# Designing an antibody Fv against a Bacillales phosphopantetheine-binding protein

The target is a phosphopantetheine-binding protein from Bacillales: MNINVMDVLLEIIKKYYKQSSDIEINKNTKIKTLKFDSISFIRIIVEIEERLNIQFDDDFLLIEKYEILGDLEKYVLQKLNDSRT

The starting Fv, numbered sequentially along each chain: VH: QVQLQQSGPELVKPGASVKISCKASGYKFVAYTLSWVKQRPGEGPEWIGRIYPLIGHTSSTGKFKDKATLTADKSSNTAYIHLSSLTSEDSAVYFCARLYDKNGTAYWGQGTTLTVSS VL: DIQMTQSPASLSASVGEAVTITCRLSENNVIYSAWYQQKQGKSPQLLVYRAKYLAEGVPSRFSGSGSGTQFSLKINSLQPEDFGTYYCQHNLGLVLTFGGGTKLEIK

Structure prediction before any mutation:
Amino acid sequence: MNINVMDVLLEIIKKYYKQSSDIEINKNTKIKTLKFDSISFIRIIVEIEERLNIQFDDDFLLIEKYEILGDLEKYVLQKLNDSRT
Amino acid sequence: QVQLQQSGPELVKPGASVKISCKASGYKFVAYTLSWVKQRPGEGPEWIGRIYPLIGHTSSTGKFKDKATLTADKSSNTAYIHLSSLTSEDSAVYFCARLYDKNGTAYWGQGTTLTVSS
Amino acid sequence: DIQMTQSPASLSASVGEAVTITCRLSENNVIYSAWYQQKQGKSPQLLVYRAKYLAEGVPSRFSGSGSGTQFSLKINSLQPEDFGTYYCQHNLGLVLTFGGGTKLEIK
């Protein structure tokens, strides 16, 4: 099974991104520049959990845990690896 | 200190409904998921489902989909489980619990005994 | 559906003995495992999380191990306060399940 986590994250994030624009969203994007509130961020997390069949630790439901999108990708990769060991 | 305080024991008749409460204190209620667990006498715990209090999103096993409804009141830091169409099989202790802490910490309510008796 | 089997269902042992409790899953896909102790009339108490890490305050005589489809809880040098029922718990993504339990009685 070959899952590109960043592609999944980008697909989900684009559903909740308020402003369609030409800005490139990639792993170096600072999450605060996307302007998600806590409600939207929890909804993004729930979609990630359902798509990838993982469960976030509660402490990692907070947007403040992530500076850049790559931090979120890294955490999701860790959860996928925990679930396969 | 994290506490989950549940409502008291319930004695109800078959066919009725009941609502059990779980009041949270000592932590930011909306920042954590909260689970409900059923345990019949002499049996192991059975996970019912969980709620994300900030958004009201719930997930539950198929067994409980039509039996249990999970809600949360953010203003009172209280979660609820509503059990409908009660039968004797619903007689159990019901726990609320925080089960998903990465630091190996789990918090359980004291349990609420539900007795369904004709 | 993932089948989960905890064994033994009951166990009798003397203070000072070592015991091992095992939990098996029918599939080896996705595992987050924990172990709980429950005293009669009390809420379950977390002992082990992520298969092998001890929860805060849990004595070092407890240890968890395993991966894939088989997980074990070992209690070295059993103490009188260790009697009770033990449950494995598995997180399979969005679904959380508990084992059927092992009742540990002290001889």

All structures and binding effects here are computed, not measured.

## The rim of the binding site

Problem. VH Y32 rests against target D58, VH H57 against target V46, and VL N29 grazes target S83. What happens to predicted binding with VH Y32L + VH H57N + VL N29Q?

Solution. It weakens, so the starting design stays. VH L32 still meets D58, but VH N57 hardly reaches V46 and VL Q29 has no lasting contact. VH T33 loses its backbone hydrogen bond to D58, and VH K102 leaves target D57 and F60. The hold on that loop seems looser, though no single edit can be blamed.

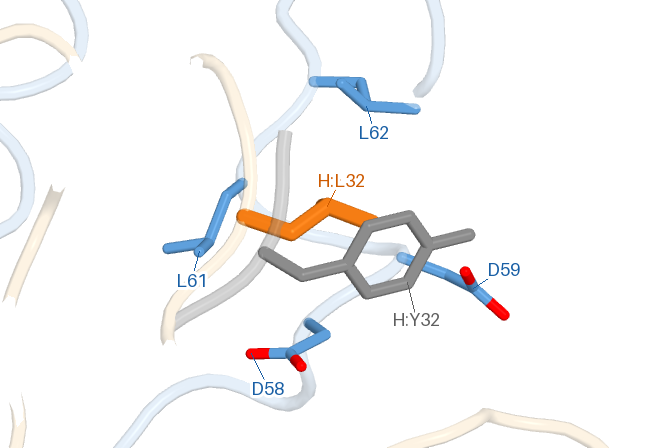
VH Y32L beside target D58 and D59, with the old side chain gray, the new one orange and target residues blue. The close-ups each come from a single predicted structure, whose polar contacts are dashed; only those that persist from model to model count as bonds in the text.

## CDR-L3 and target N53

Problem. VL L92 only brushes target N53. Keep or toss VL L92Y?

Solution. Keep; predicted binding improves, making this the best design so far. The tyrosine also just brushes N53, but VL L94 now packs against target Q55. The benefit may be indirect, with the ring settling CDR-L3.

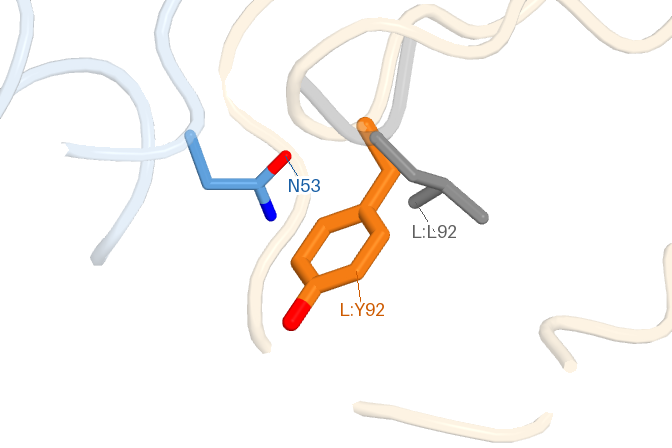
VL L92Y beside target N53.

Problem. VL G93 lightly touches target N53, I54 and Q55. Does VL G93L make the Fv bind better?

Solution. No, predicted binding is far worse, and glycine stays. Leucine packs against N53, which does not explain the loss. The loop may need glycine's small size or backbone freedom.

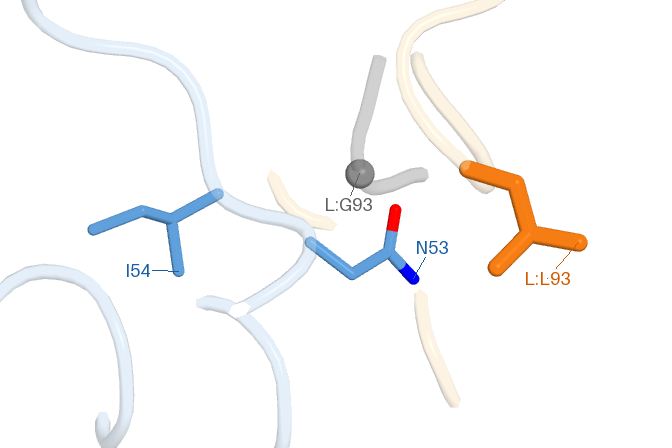
VL G93L near target N53 and I54.

## CDR-H3 and the acidic loop

Problem. VH K102 lies against target D57 and F60. How does predicted binding respond to VH K102S?

Solution. It improves, and this mutant becomes the best design so far. Serine keeps the D57 contact and hydrogen-bonds to target D59 through both backbone and side chain. A short donor apparently suits this loop, even though VH D101 now sits near the like-charged target D58.

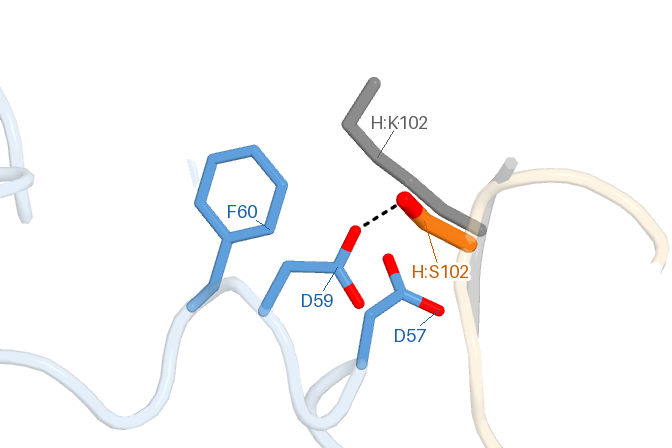
VH K102S with target D57, D59 and F60.

## The hydrophobic patch and its borders

Problem. VH A31 grazes target D58, L61 and L62, VH L54 covers target S38 and I39, and VL N29 grazes target S83. Is VH A31L + VH L54W + VL N29S worth keeping?

Solution. It makes little predicted difference and is not carried forward. VH L31 meets L62, VH W54 extends to target I42, and VL S29 stays peripheral. VH Y52 loses I42, so the tryptophan may merely take over a neighbor's contact.

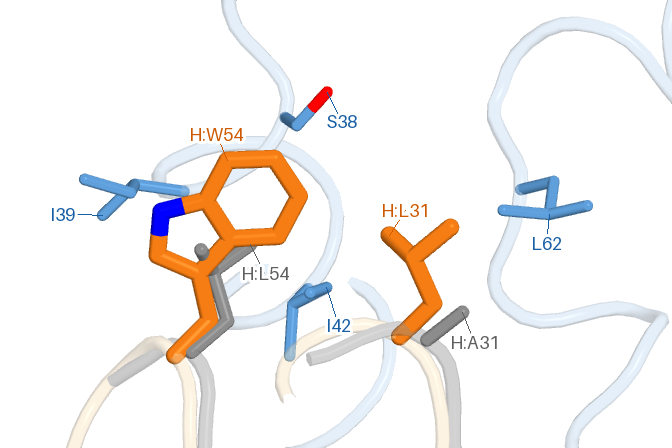
VH L54W and VH A31L near target S38, I39, I42 and L62.

Problem. VH Y32 contacts target D58, and VH R50 hydrogen-bonds to target Q55. VH Y52 covers target I42, V46 and L61 and hydrogen-bonds to E49 and Q55. Does VH Y32H + VH R50N + VH Y52R help?

Solution. No, modelled binding is far worse, and the mutant is dropped. VH H32 keeps D58, but VH N50 scarcely reaches Q55. VH R52 forms a salt bridge with E49 while leaving I42 and V46. The ion pair probably cannot repay the lost packing and hydrogen bonds.

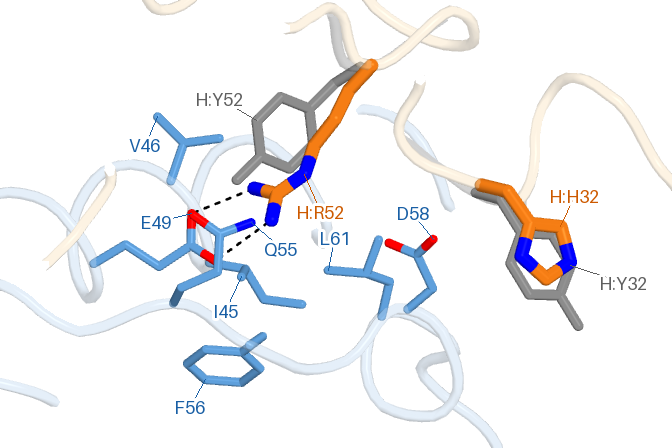
VH Y52R and VH Y32H with target V46, E49, Q55, D58 and L61.

Problem. VH A31 sits at the fringe of target D58, L61 and L62. What does VH A31L do alone?

Solution. Predicted binding is roughly unchanged, so alanine stays. Leucine packs against L62, and VH L54 gains target I42. Extra hydrophobic contact at this edge seems to be worth little.

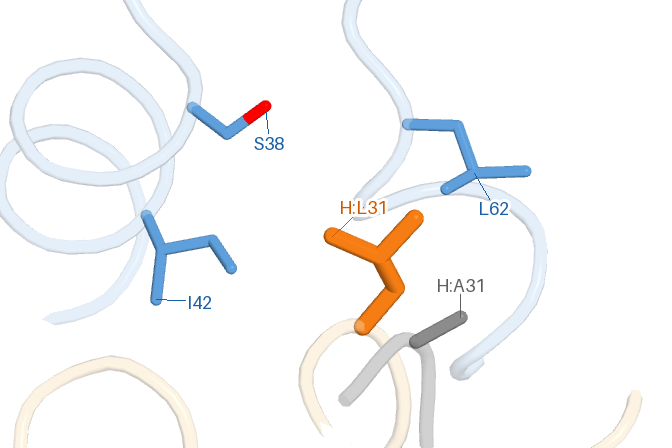
VH A31L near target S38, I42 and L62.

## Along the acidic loop and out to CDR-L1

Problem. VH A31 grazes target L62, VH Y32 meets target D58, and VH S102 touches target D57 and hydrogen-bonds to D59. Keep or toss VH A31I + VH Y32W + VH S102R?

Solution. Toss; predicted binding worsens. VH I31 meets L62 and VH W32 keeps D58. VH R102 forms a salt bridge with D57 and touches target F60, but the D59 bonds disappear. This fits the earlier preference for serine over lysine, although the other edits may contribute.

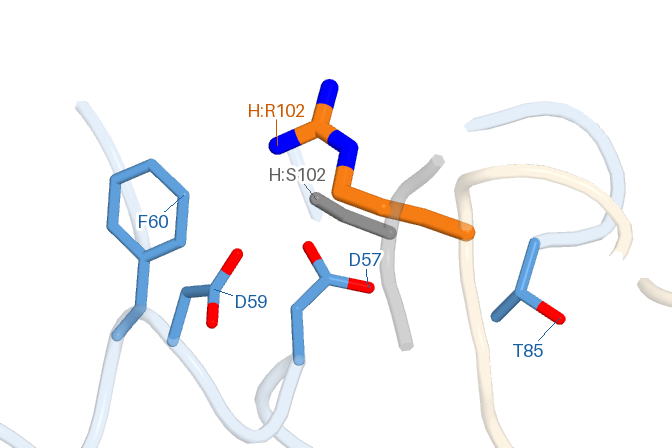
VH S102R with target D57, D59 and F60.

Problem. VH N103 has no lasting target contact, while VL N29 and VL V30 skim target S83. Does VH N103Y + VL N29S + VL V30G strengthen binding?

Solution. Yes, predicted binding rises, giving a new best design so far. VH Y103 packs against target D59, VL S29 remains peripheral, and VL G30 forms a backbone-to-backbone hydrogen bond with S83. VL I31 and VL Y32 settle against target D82, the tyrosine also hydrogen-bonding to target K79. Glycine may let CDR-L1 approach this helix, but the credit belongs to the whole set.

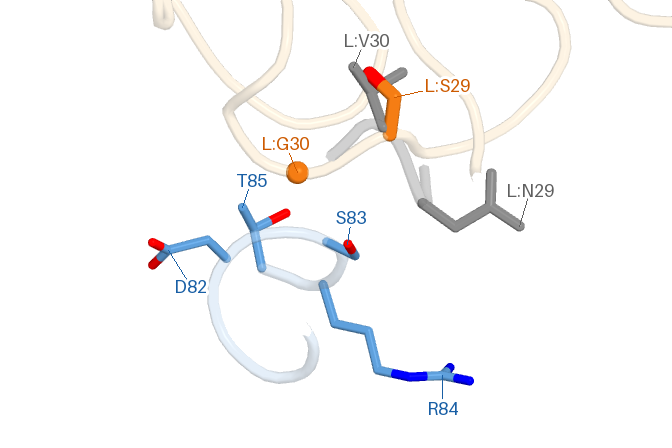
VL V30G and VL N29S near target D82 and S83, with the old binder laid onto the new pose.

Problem. VH L99 makes no steady contact with the target. What follows from VH L99R?

Solution. Predicted binding falls sharply, so leucine stays. Arginine forms a salt bridge with target D58, touches Q55 and hydrogen-bonds to the F56 backbone. However, VH S102 loses its bonds to target D59, and VH T33 its packing on D58. The arginine probably disturbs a loop that already fits.

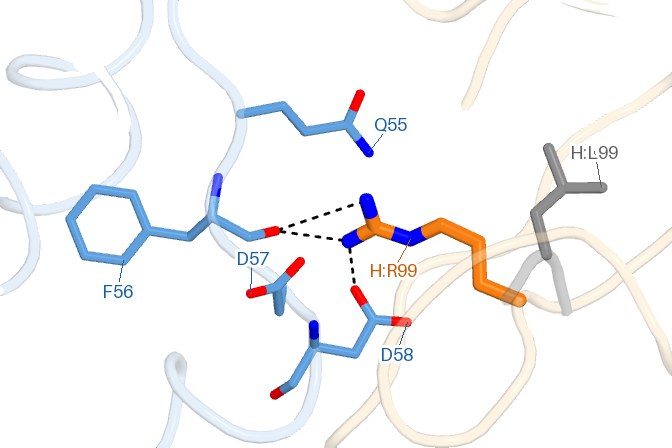
VH L99R with target Q55, F56, D57 and D58.

## Target E49 and the C-terminal helix

Problem. VH Y52 covers target I42, V46 and L61 and hydrogen-bonds to E49. VL Y32 lies along target K79, D82 and S83, and VL G93 skims target N53 and Q55. Should we keep VH Y52D + VL Y32L + VL G93T?

Solution. No; predicted binding is far worse. The mutant has no reliable modelled position on the target, so its contacts are unknown. Putting an acid beside E49 and replacing the glycine are both plausible causes.

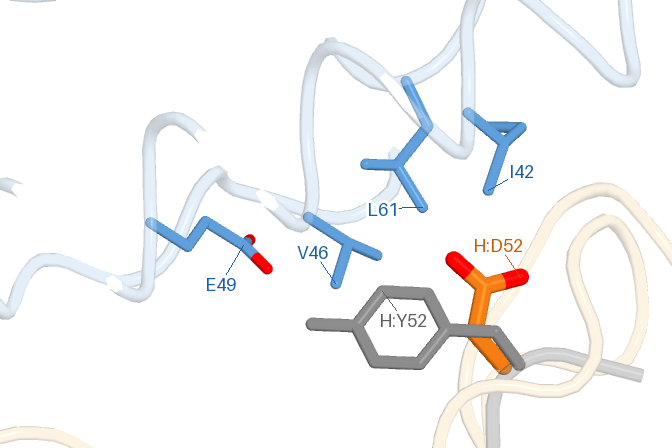
VH Y52D near target I42, V46, E49 and L61, with the mutant laid onto the earlier design's pose.

Problem. VH Y52 hydrogen-bonds to target E49, and VL Y32 to target K79. VL L94 rests on target E49, E50 and Q55, its backbone bonding to N53. Is VH Y52M + VL Y32I + VL L94F an improvement?

Solution. No, computed binding is much weaker, and it is discarded. VH M52 covers target I42, V46 and L61 but cannot keep the E49 bond. VL I32 retains only target D82, and VL F94 only Q55. VH R50 abandons Q55 for E49. Disruption of this polar network is a likely cause.

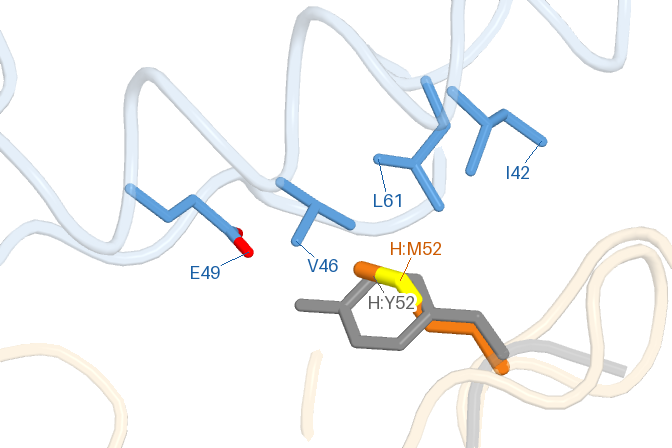
VH Y52M with target I42, V46, E49 and L61.

Problem. VL Y32 hydrogen-bonds to target K79 and packs along K79, D82 and S83. What if we make VL Y32M alone?

Solution. Predicted binding stays about the same, and tyrosine remains. Methionine retains only D82, and VL G30 loses its bond to S83. A new salt bridge between VL R50 and D82 may compensate.

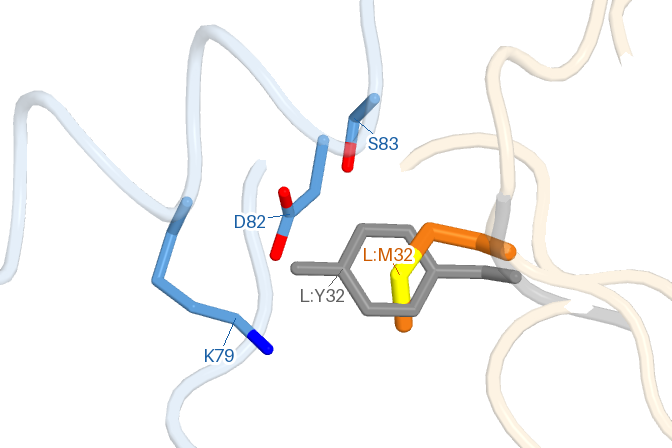
VL Y32M beside target K79, D82 and S83.

## Target Q55 and D58

Problem. VH R50 packs against target Q55 and hydrogen-bonds to it. Keep or toss VH R50Q?

Solution. Toss; predicted binding is far worse, with no dependable placement on the target. Glutamine can hydrogen-bond but, like the earlier asparagine, is shorter and neutral. Arginine's reach, or its charge near this acidic surface, probably matters.

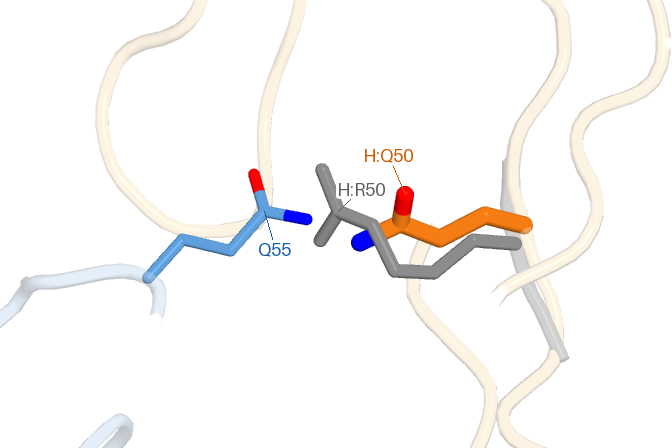
VH R50Q near target Q55, with the mutant laid onto the earlier design's pose.

Problem. VH T33 sits against target D58, hydrogen-bonding through backbone and side chain. Does VH T33Y bind better?

Solution. No, predicted binding drops steeply, so threonine stays. Tyrosine leaves D58, packs against target L61 and hydrogen-bonds to E49, while VH Y52 loses E49 and target V46. The ring seems to crowd out its neighbor. New salt bridges, VH R50 to E49 and VH R98 to D58, do not rescue it.

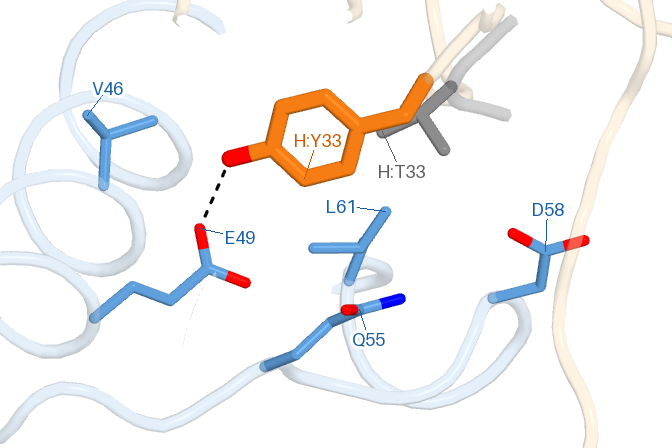
VH T33Y with target V46, E49, D58 and L61.

## CDR-L2 and CDR-H2

Problem. VL K52 has no lasting contact with the target. How does VL K52S affect binding?

Solution. Hardly at all in the prediction, and lysine stays. Serine makes no steady contact either, so the position probably lies outside the interface.

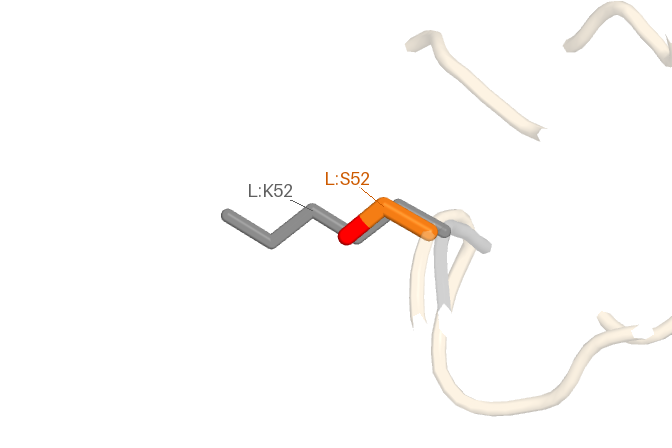
VL K52S, with no target residue close enough to be drawn.

Problem. VH I55 covers target I39, I42 and R43. VH H57 touches target V46 and hydrogen-bonds to E50, and VL N28 grazes target S83 and T85. Keep or toss VH I55W + VH H57Y + VL N28Q?

Solution. Toss; modelled binding weakens. VH W55 extends to V46, VH Y57 keeps the E50 bond, and VL Q28 bonds to the T85 backbone. Yet VH R50 loses its packing on target Q55, and VL Y32 on S83. The added bulk may shift the Fv slightly.

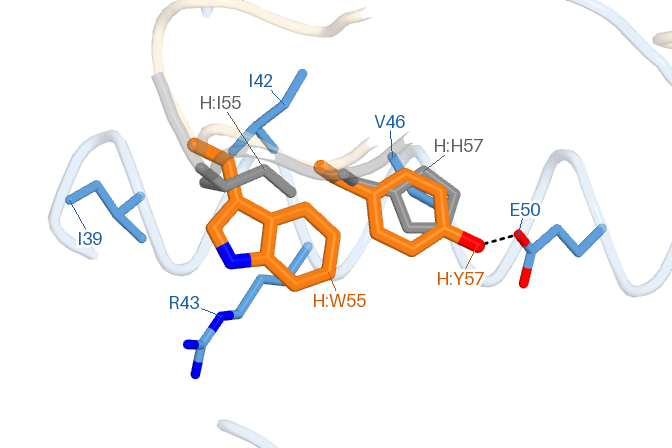
VH I55W and VH H57Y with target I39, I42, R43, V46 and E50.

## What the target wants

The overall best design carries VH K102S + VH N103Y + VL N29S + VL V30G + VL L92Y. It is predicted to bind far better than the start, with a confidently modelled interface.

Its sequence is: VH: QVQLQQSGPELVKPGASVKISCKASGYKFVAYTLSWVKQRPGEGPEWIGRIYPLIGHTSSTGKFKDKATLTADKSSNTAYIHLSSLTSEDSAVYFCARLYDSYGTAYWGQGTTLTVSS VL: DIQMTQSPASLSASVGEAVTITCRLSENSGIYSAWYQQKQGKSPQLLVYRAKYLAEGVPSRFSGSGSGTQFSLKINSLQPEDFGTYYCQHNYGLVLTFGGGTKLEIK

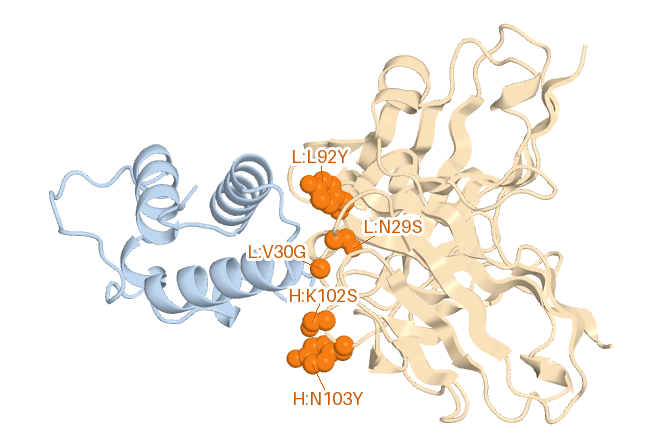
The whole final complex, target pale blue and binder pale orange, with side chains that differ from the start as orange spheres.

The predictions favor short hydrogen-bond donors on the acidic loop: VH T33 for target D58 and VH S102 for target D59. Target Q55 calls for the long, charged VH R50. Tyrosine appears to suit VH 52, covering target I42, V46 and L61 while bonding to E49, although it was only replaced alongside other edits. VH L54, VH I55 and VH H57 cover the rest of that helix, with no predicted gain from mutants that enlarge them.

In CDR-L3, the predictions favor VL Y92 and VL G93, beside the VL L94 that spans target E49, E50 and Q55. VH Y103, VL S29 and VL G30 are favored as a set, with CDR-L1 lying against target K79, D82 and S83. VH 31, VL 32 and VL 52 each tolerate the single edit tried there.

Avoid bulk at VH 33 and VL 93, a shorter neutral side chain at VH 50, and long basic residues at VH 99 and VH 102. Although this surface is acidic, new salt bridges accompany weaker predicted binding when they come at the cost of the hydrogen bonds to target Q55, D58 or D59.